# Mutational analysis of a nanobody modelled against bleomycin resistance protein

The target was a bacterial bleomycin resistance protein: MPLSEQRVIPALRITDYERSKAYYLDTLGFAVAWEHQFEANFPVFMSVVREGMQIYLTQHSGDCQAGSLVHFVIHDVDAWHKEFRDRGAKVTEAPNDDLGFRNMTITDPDGNQLRLMEPSSKED

The starting binder, a nanobody (numbered sequentially, like the target): QVQLVESGGGLVQAGGSLRLSCAASGSYFEFSFMGWYRQAPGKQRELVATIAPGSPPYYADSVKGRFTISRDNAKNTVYLQMNSLKPEDTAVYYCRHLSVSLDSADDYWGQGTQVTVSS

Predicted structure:
């Protein structure tokens, strides 16, 4: 199928389907776009999306290893932080300004890091 | 918009071989999840073999060592090489294809191809 626009979809390794699905959906506010499993107890491969950002979550051990890092360029890091804190996300680096960006780091149950960032405004 | 065309079924003597093919039109991604299932009359459909990115092929215990799943990405075709066939392998064989695009994944099934193994 031809693509009208090139893009990258990162994959993150997950090891427990129910735990990770609950975290990404209920805590981080993603929605499932689709998921695949050949049969019960087989590895799940799934796509989750939020506000135009898509990642894959995979239980397939040959796809990738846990403990990866993905950057998300978003609007309003502080608003996302409030949402995440209220929902119990594991915020491992609270919002801070570094090198022209406002950013924070969230860690998922498998040790994958999600770094959410926006360009800092030219404020005082 | 994916169509699956299965072929290669037929009648074969026990101990013989067949090669099933499942050609997928309209899907060109390597990240397709493909499998073969079979259903004998009066029985539940069972998973026979899978091929997926990031995993070695899976085979049901009843066919392990006799069947080999493979794919040709250039042709969007998955194969099931079936050797040392037994009467118990008699079934309708179905190809299953999850076609992954940027925004969706669609799960497709072929119409099936009959394999009959005579003793």
């Amino acid at each position: 199928m031809p693509l009208s626009e090139q893009r990258v979809i990162p994959a993150l390794r997950i090891t427990d389907y129910e735990r990770s699905k609950a975290y990404y959906l209920d805590t981080l506010g993603f929605a499932v776009a689709w998921e695949h499993q050949f049969e019960a107890n087989f590895p799940v491969f799934m796509s989750v999306v939020r506000e135009g950002m898509q990642i894959y979550l995979t239980q397939h051990s040959g796809d990738c290893q846990a403990g990866s890092l993905v950057h998300f360029v978003i609007h309003d890091v502080d608003a996302w932080h409030k949402e995440f804190r209220d929902r119990g996300a594991k915020v491992t680096e609270a919002p801070n300004d570094d090198l022209g960006f406002r950013n924070m780091t969230i860690t998922d149950p498998d040790g994958n890091q999600l770094r959410l960032m926006e360009p800092s405004s030219k404020e005082d | 918009q994916v169509q699956l065309v299965e072929s290669g079924g037929g009648l074969v003597q026990a101990g013989g071989s067949l090669r099933l093919s499942c050609a997928a039109s309209g899907s060109y991604f390597e990240f397709s999840f493909m499998g073969w299932y079979r259903q004998a009359p009066g029985k539940q459909r069972e998973l026979v073999a899978t091929i997926a990115p990031g995993s070695p092929p899976y085979y049901a215990d009843s066919v392990k060592g006799r069947f080999t799943i493979s794919r040709d990405n250039a042709k969007n075709t998955v194969y099931l090489q079936m050797n040392s066939l037994k009467p118990e392998d008699t079934a309708v064989y179905y190809c299953r294809h999850l076609s992954v695009s940027l925004d969706s994944a669609d799960d497709y099934w072929g119409q099936g191809t009959q394999v009959t193994v005579s003793s």

All structures and binding outcomes below are predictions from modelled complexes, not measurements.

1. The first design carried Arg96→Tyr + Val100→Pro + Leu102→Tyr, all in CDR3. Arg96 had hydrogen-bonded to the backbone of target Phe38, Val100 lay against target Trp34, and Leu102 touched target Leu3 and made a backbone hydrogen bond to target Arg7. Under this variant, interaction was predicted to be disfavoured, and the parent was kept. No reliable pose emerged, so the damage could not be traced to any one mutation.

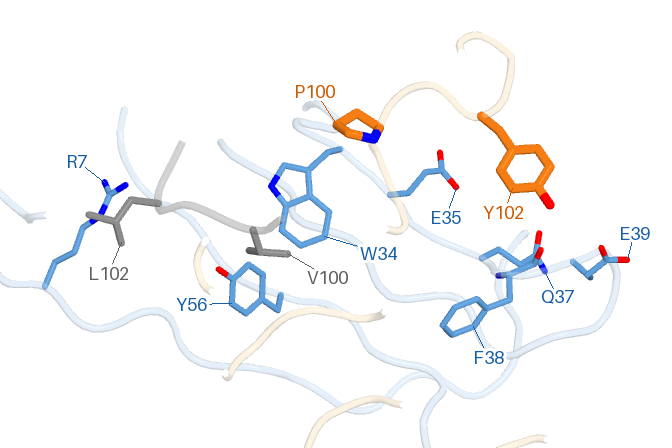
Leu102→Tyr and Val100→Pro laid onto the parent's pose near target Arg7, Trp34 and Tyr56, with old side chains gray, new ones orange and target residues blue. The close-ups each come from a single predicted structure, whose polar contacts are dashed; some don't hold up in repeat predictions, and the text doesn't count them.

2. Leu98→Asp + Ser104→Gly altered CDR3, where Leu98 had packed against target His36 and Ser104 grazed target Trp34. Given these mutations, the binder was predicted to bind better, and it became the parent. Asp98 kept the packing and added a hydrogen bond to His36, while Gly104 remained marginal. A carboxylate can pair with an imidazole as leucine cannot, a plausible though unisolated source of the gain.

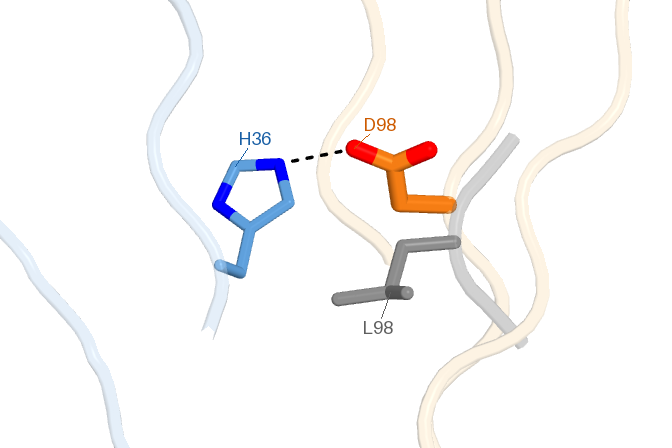
Leu98→Asp beside target His36.

3. Met34→Trp + Val100→Ile + Ala105→Pro came next. The binder's Met34, in CDR1, had only brushed target Phe38, while Val100 and Ala105 rested on target Trp34. Predicted affinity improved on the parent, and all three were carried forward. Ile100 and Pro105 each reached target His36 as well as Trp34, suggesting that slightly larger nonpolar groups covered these rings better. The binder's new Trp34 stayed peripheral, and its framework Tyr37 switched hydrogen-bond partners from the backbone of target Phe38 to Glu39.

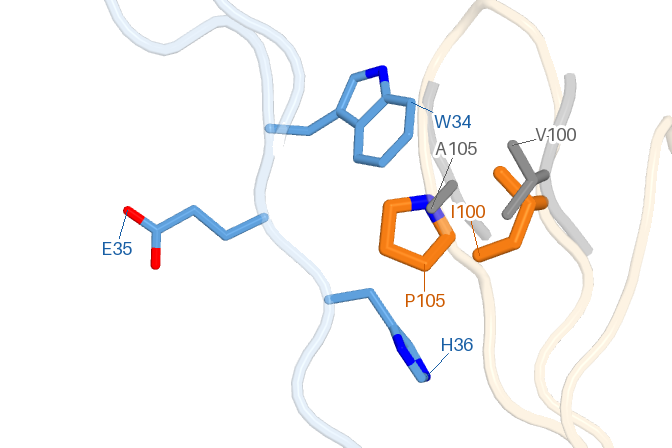
Ala105→Pro and Val100→Ile with target Trp34, Glu35 and His36.

4. Phe31→Ser + Gly35→Tyr + Leu102→Ile spanned CDR1 and CDR3. Phe31 had packed on target Phe45, Gly35 barely met target Phe38, and Leu102 now lay against target Arg7 with a backbone hydrogen bond to target Trp34. This binder was predicted to grip far more weakly and was discarded. Its placement was uncertain, although a tyrosine in the space of a glycine could have crowded the interface.

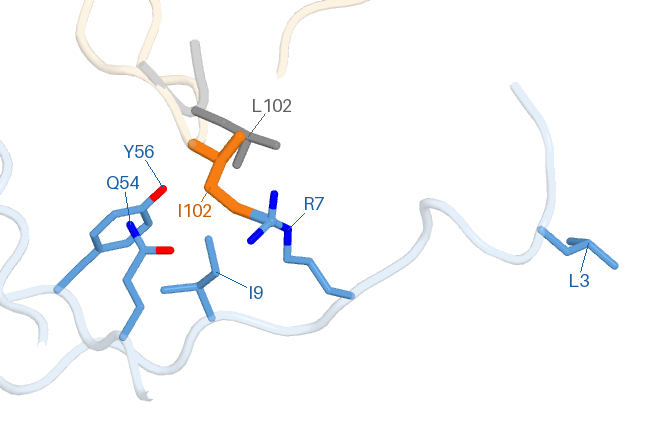
Leu102→Ile near target Leu3, Arg7, Ile9 and Tyr56.

5. In Phe33→Gly + Asp103→Val + Pro105→Leu, the CDR1 residue Phe33 had contacted target His36, Phe38 and His60. Asp103 by now only skimmed target Trp34, and Pro105 covered target Trp34 and His36. The combination appeared highly detrimental to predicted binding and was dropped. The model found no dependable arrangement. Deleting a ring that bridged several target aromatics was a likely contributor, though not tested alone.

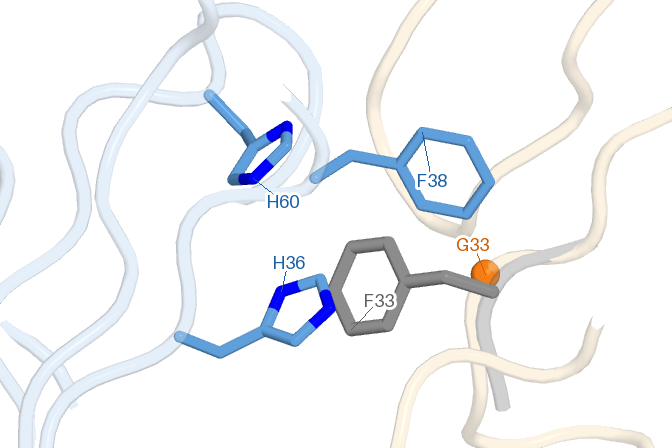
Phe33→Gly laid onto the parent's pose near target His36, Phe38 and His60.

6. Phe31→Ile + Arg96→Phe + Pro105→Val replaced the residues touching target Phe45 (Phe31) and target Trp34 and His36 (Pro105). It also removed Arg96, which packed on target Phe38, bonded to its backbone and formed a salt bridge with target Glu39. As a result, computed affinity fell sharply, and the parent stood. No trustworthy complex was obtained, but phenylalanine could have supplied neither of the arginine's polar interactions.

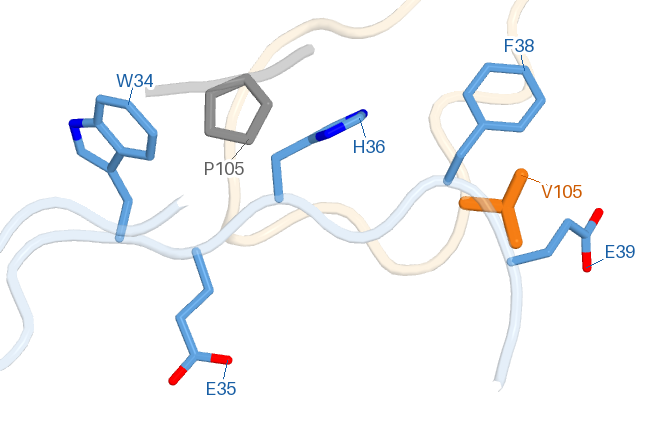
Pro105→Val laid onto the parent's pose near target Trp34, His36 and Phe38.

7. Tyr58→Thr + Leu102→Phe + Pro105→Asn changed a CDR2 contact with target Phe42 and the CDR3 contacts with target Arg7, Trp34 and His36. Interaction was predicted to be strongly disfavoured, and the design was set aside. Thr58 still touched Phe42, but Phe102 lacked the backbone bond to Trp34 and Asn105 no longer reached His36. The binder's Tyr37 and Arg96 also lost their hydrogen bonds, and its Phe33 left target His60. New CDR1 contacts with target Tyr56 apparently could not compensate.

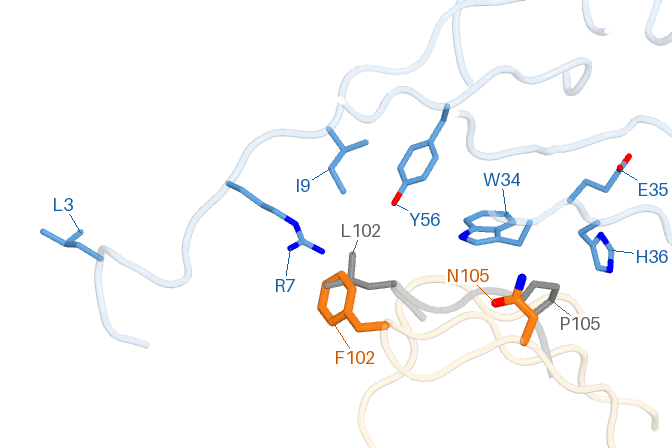
Leu102→Phe and Pro105→Asn with target Arg7, Trp34, His36 and Tyr56.

8. Glu30→Ser + Gly54→Arg + Ser99→Val placed one mutation in each CDR. Only Gly54 had a steady contact, a main-chain hydrogen bond with target Gly62. With these changes the binder was predicted to bind better, and it became the parent. Arg54 packed against Gly62 in place of that bond, while Ser30 and Val99 made no lasting contact. A positive charge near target Asp63 may have helped, but the contacts did not clearly explain the gain.

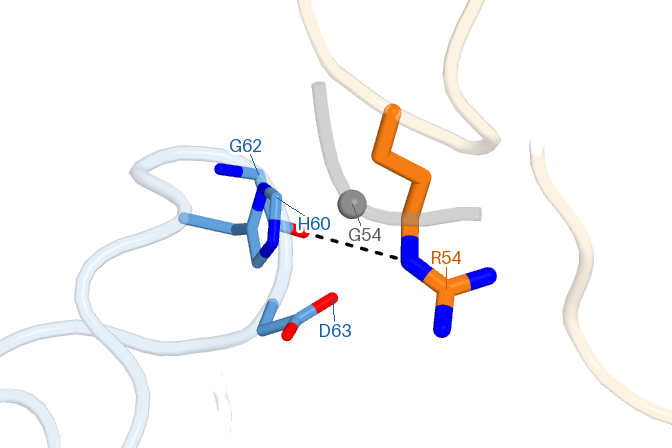
Gly54→Arg near target His60, Gly62 and Asp63.

9. Trp34→Met + Arg54→Gly + Asp103→Arg reversed two earlier mutations and inverted a CDR3 charge. The binder's Trp34 had grazed target Phe38, Arg54 packed on target Gly62, and Asp103 grazed target Trp34. Predicted affinity declined, so the parent was retained. Gly54 made backbone bonds to target Ser61 and Gly62, while Met34 and Arg103 stayed marginal. Despite some gains elsewhere, binder Arg96 lost its packing on Phe38 and its salt bridge to target Glu39, which may account for the decline.

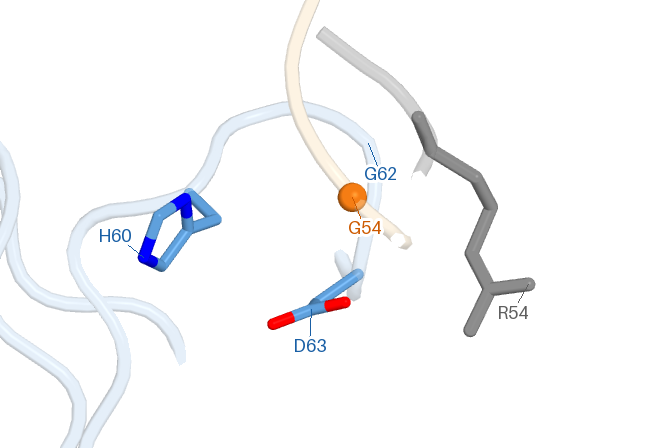
Arg54→Gly near target His60, Gly62 and Asp63.

10. Tyr58→Ser + Arg96→Lys + Asp103→Ala involved the residues engaging target Phe42 (Tyr58), Phe38 and Glu39 (Arg96) and, faintly, Trp34 (Asp103). The modelled binder gripped less well and was not kept. Ser58 scarcely reached Phe42, Lys96 held no stable contact, and binder Tyr37 lost its bond to Glu39. Charge alone seemed insufficient at position 96, perhaps because arginine's flat guanidinium can both pack and donate several hydrogen bonds.

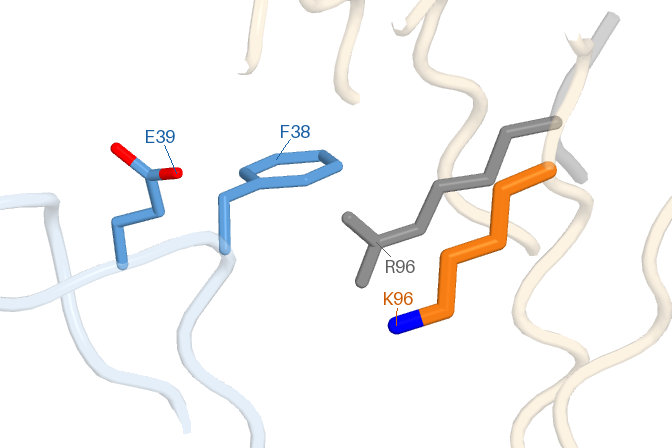
Arg96→Lys beside target Phe38 and Glu39.

11. Phe31→Leu + Gly35→Phe + Arg96→Lys altered Phe31 against target Phe45, Gly35 at the edge of target Phe38, and Arg96 against target Phe38 and Glu39. The set appeared severely detrimental to predicted binding and was rejected. No pose could be assigned with confidence. Lys96 had still allowed one in design 10, which cast suspicion on the CDR1 changes. As in design 4, however, bulk at position 35 was confounded with loss of Phe31.

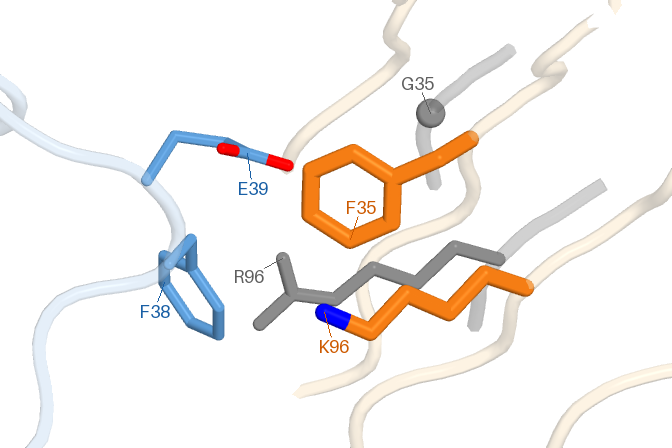
Arg96→Lys and Gly35→Phe near target Phe38 and Glu39.

12. Ser32→Gly + Ala52→Asn + Asp107→Glu changed one residue per CDR, none in steady contact with the target. Computed affinity rose as a result, and this design became the parent. The new residues made no steady contacts either. However, binder Arg54 now packed on target His60 and Asp63 and bonded to the backbone of Gly62, while binder Phe31 left target Phe45. The benefit was probably indirect, perhaps through the way CDR2 was seated.

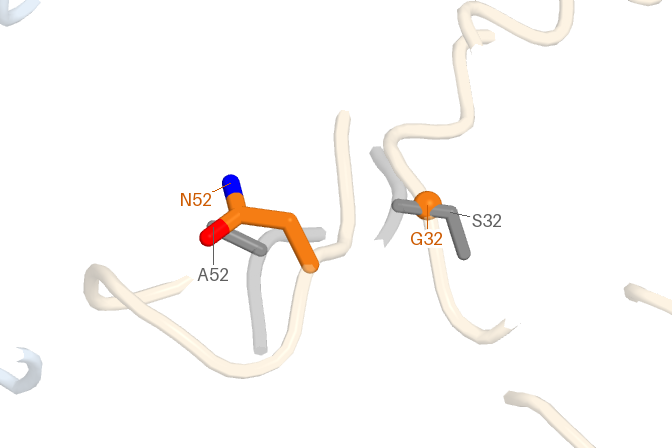
Ser32→Gly and Ala52→Asn, with no target residue close enough to be drawn.

13. Ile100→Leu + Leu102→Phe varied two hydrophobic CDR3 residues. Ile100 had touched target Trp34, His36 and Phe45, while Leu102 packed on target Arg7 and bonded through its backbone to Trp34. Interaction was predicted to be essentially unaffected, and the parent remained. Leu100 kept Trp34 and His36 but not Phe45, and Phe102 moved onto target Ile9 with the backbone bond intact. Both sites seemed to tolerate some nonpolar variation, suggesting that Phe102 alone had not caused the decline in design 7.

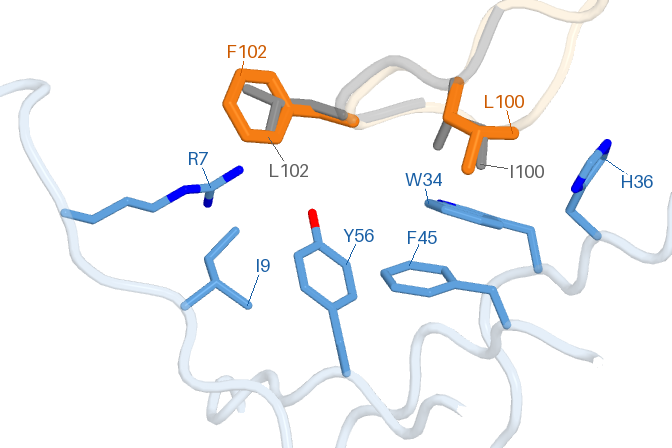
Leu102→Phe and Ile100→Leu with target Arg7, Ile9, Trp34, His36 and Phe45.

14. Phe33→Pro + Pro56→Ile + Gly104→Glu replaced the ring lying against target His36, Phe38 and His60, along with residues that merely brushed target Ser61 (Pro56) and Trp34 (Gly104). The binder was expected to bind much worse and was abandoned. Pro33 retained only Phe38, Ile56 made no steady contact, and Glu104 stayed marginal. The pose shifted, and binder Arg54 lost target His60 and Gly62. As in design 5, a small residue at position 33 seemed unable to span the aromatic patch.

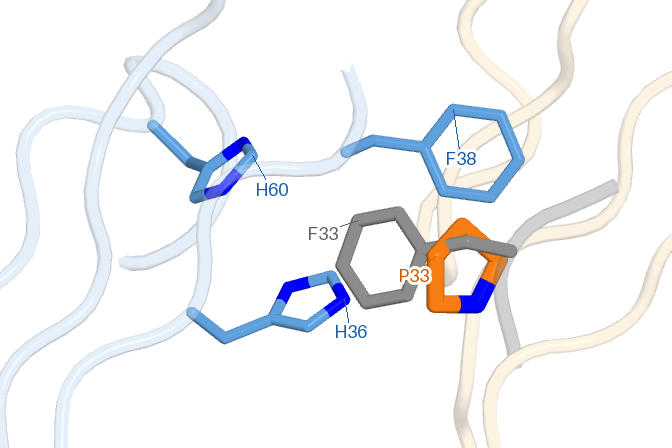
Phe33→Pro near target His36, Phe38 and His60.

15. Arg54→Leu + Ser55→Phe altered adjacent CDR2 residues. Arg54 had packed on target His60 and Asp63, with a salt bridge to Asp63 and a backbone bond to Gly62, while Ser55 hydrogen-bonded to His60. Predicted affinity fell far below that of the parent, which was kept. Leu54 still touched His60 and Asp63, and Phe55 met target Pro43 and His60, but those polar interactions were gone. Hydrophobic packing appeared a poor substitute on this polar loop.

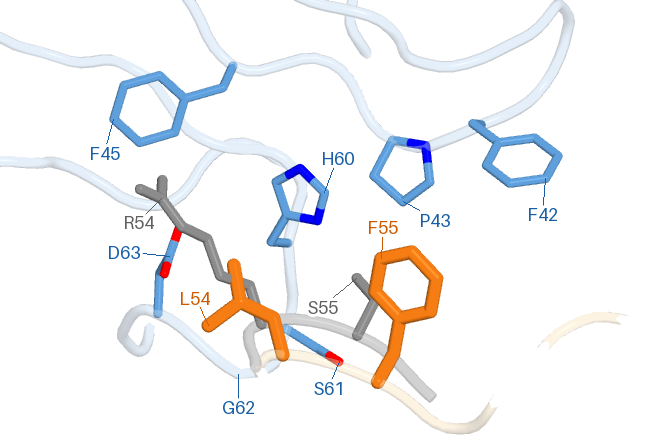
Arg54→Leu and Ser55→Phe with target Pro43, His60, Gly62 and Asp63.

16. Trp34→Met + Pro53→Ser + Arg54→Gly changed the binder's Trp34, at the fringe of target Phe38, the non-contacting Pro53, and Arg54, which engaged target His60, Gly62 and Asp63. The modelled grip weakened, and the parent stayed. Gly54 preserved only the backbone bond to Gly62, and binder Ile100 lost target Phe45. Loss of the arginine's packing and salt bridge was a likely cause, although, as in design 9, Met34 had returned at the same time.

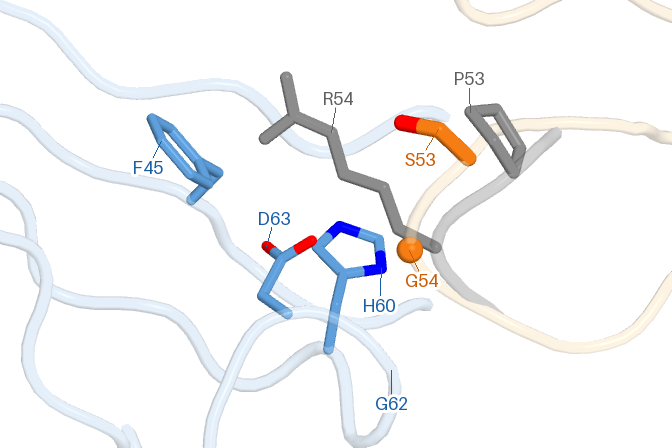
Arg54→Gly and Pro53→Ser near target Phe45, His60, Gly62 and Asp63.

17. Phe33→Trp + Tyr58→Arg + Ser101→Thr modified the contacts with target His36, Phe38 and His60 (Phe33), Phe42 (Tyr58) and, marginally, Trp34 (Ser101). These mutations appeared detrimental to predicted binding and were not adopted. Trp33 kept the old contacts and added Phe42, which Arg58 also touched. Yet binder Tyr37 and Leu47 lost their packing on Phe38 and Phe42, respectively, and binder Ser55 lost its bond to His60. The larger indole may have displaced its neighbours.

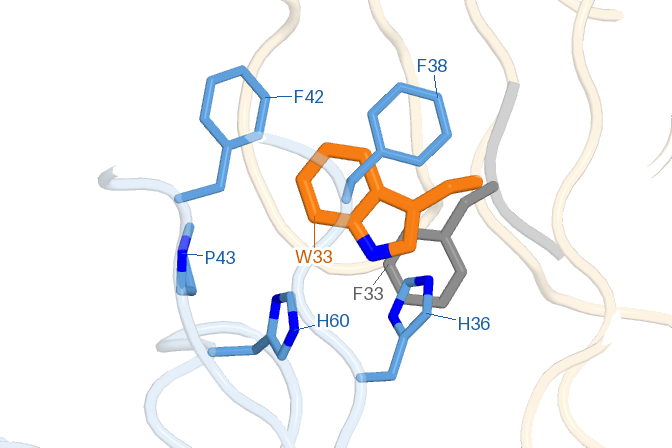
Phe33→Trp with target His36, Phe38, Phe42 and His60.

Design 12, which accumulated the mutations of designs 2, 3 and 8, was the best overall. It was predicted to bind far better than the starting nanobody, with a confidently modelled interface.

Its sequence was: QVQLVESGGGLVQAGGSLRLSCAASGSYFSFGFWGWYRQAPGKQRELVATINPRSPPYYADSVKGRFTISRDNAKNTVYLQMNSLKPEDTAVYYCRHDVISLDGPDEYWGQGTQVTVSS

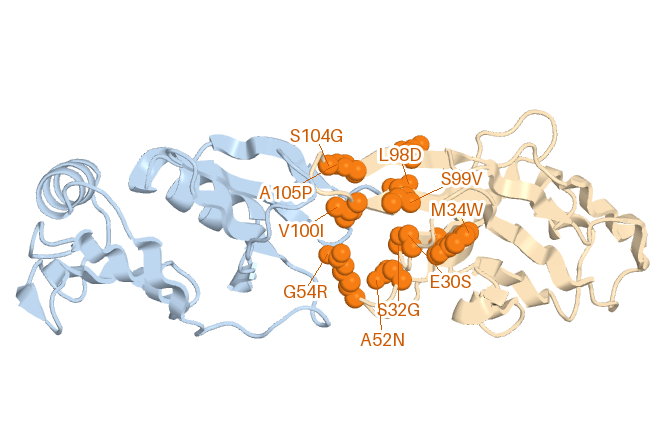
The final complex, with the target pale blue, the binder pale orange and side chains that differ from the start shown as orange spheres.

Taken together, the predictions favoured a binder that covered the target's exposed rings and paired with the polar groups beside them. Binder Phe33 spanned target His36, Phe38 and His60, while binder Leu47, Thr50 and Tyr58 covered target Phe42. On the strand bearing target Trp34 and His36, the preferred residues were an aliphatic side chain at binder position 100, proline at 105 and a hydrogen-bonding aspartate at 98. Position 102 accepted leucine or phenylalanine where its backbone bond to target Trp34 survived. The favoured polar anchors were binder Arg96 and Tyr37 at target Phe38 and Glu39, and binder Arg54 and Ser55 along target His60 to Asp63.

The predictions argued against replacing either arginine, even with lysine at 96, and against making positions 54 and 55 hydrophobic. Designs that shrank or enlarged Phe33, put an aromatic residue at 35, or replaced Phe31, Tyr58 or Pro105 also fared worse. Because every mutation was made alongside others, these preferences remained inferences about the individual positions.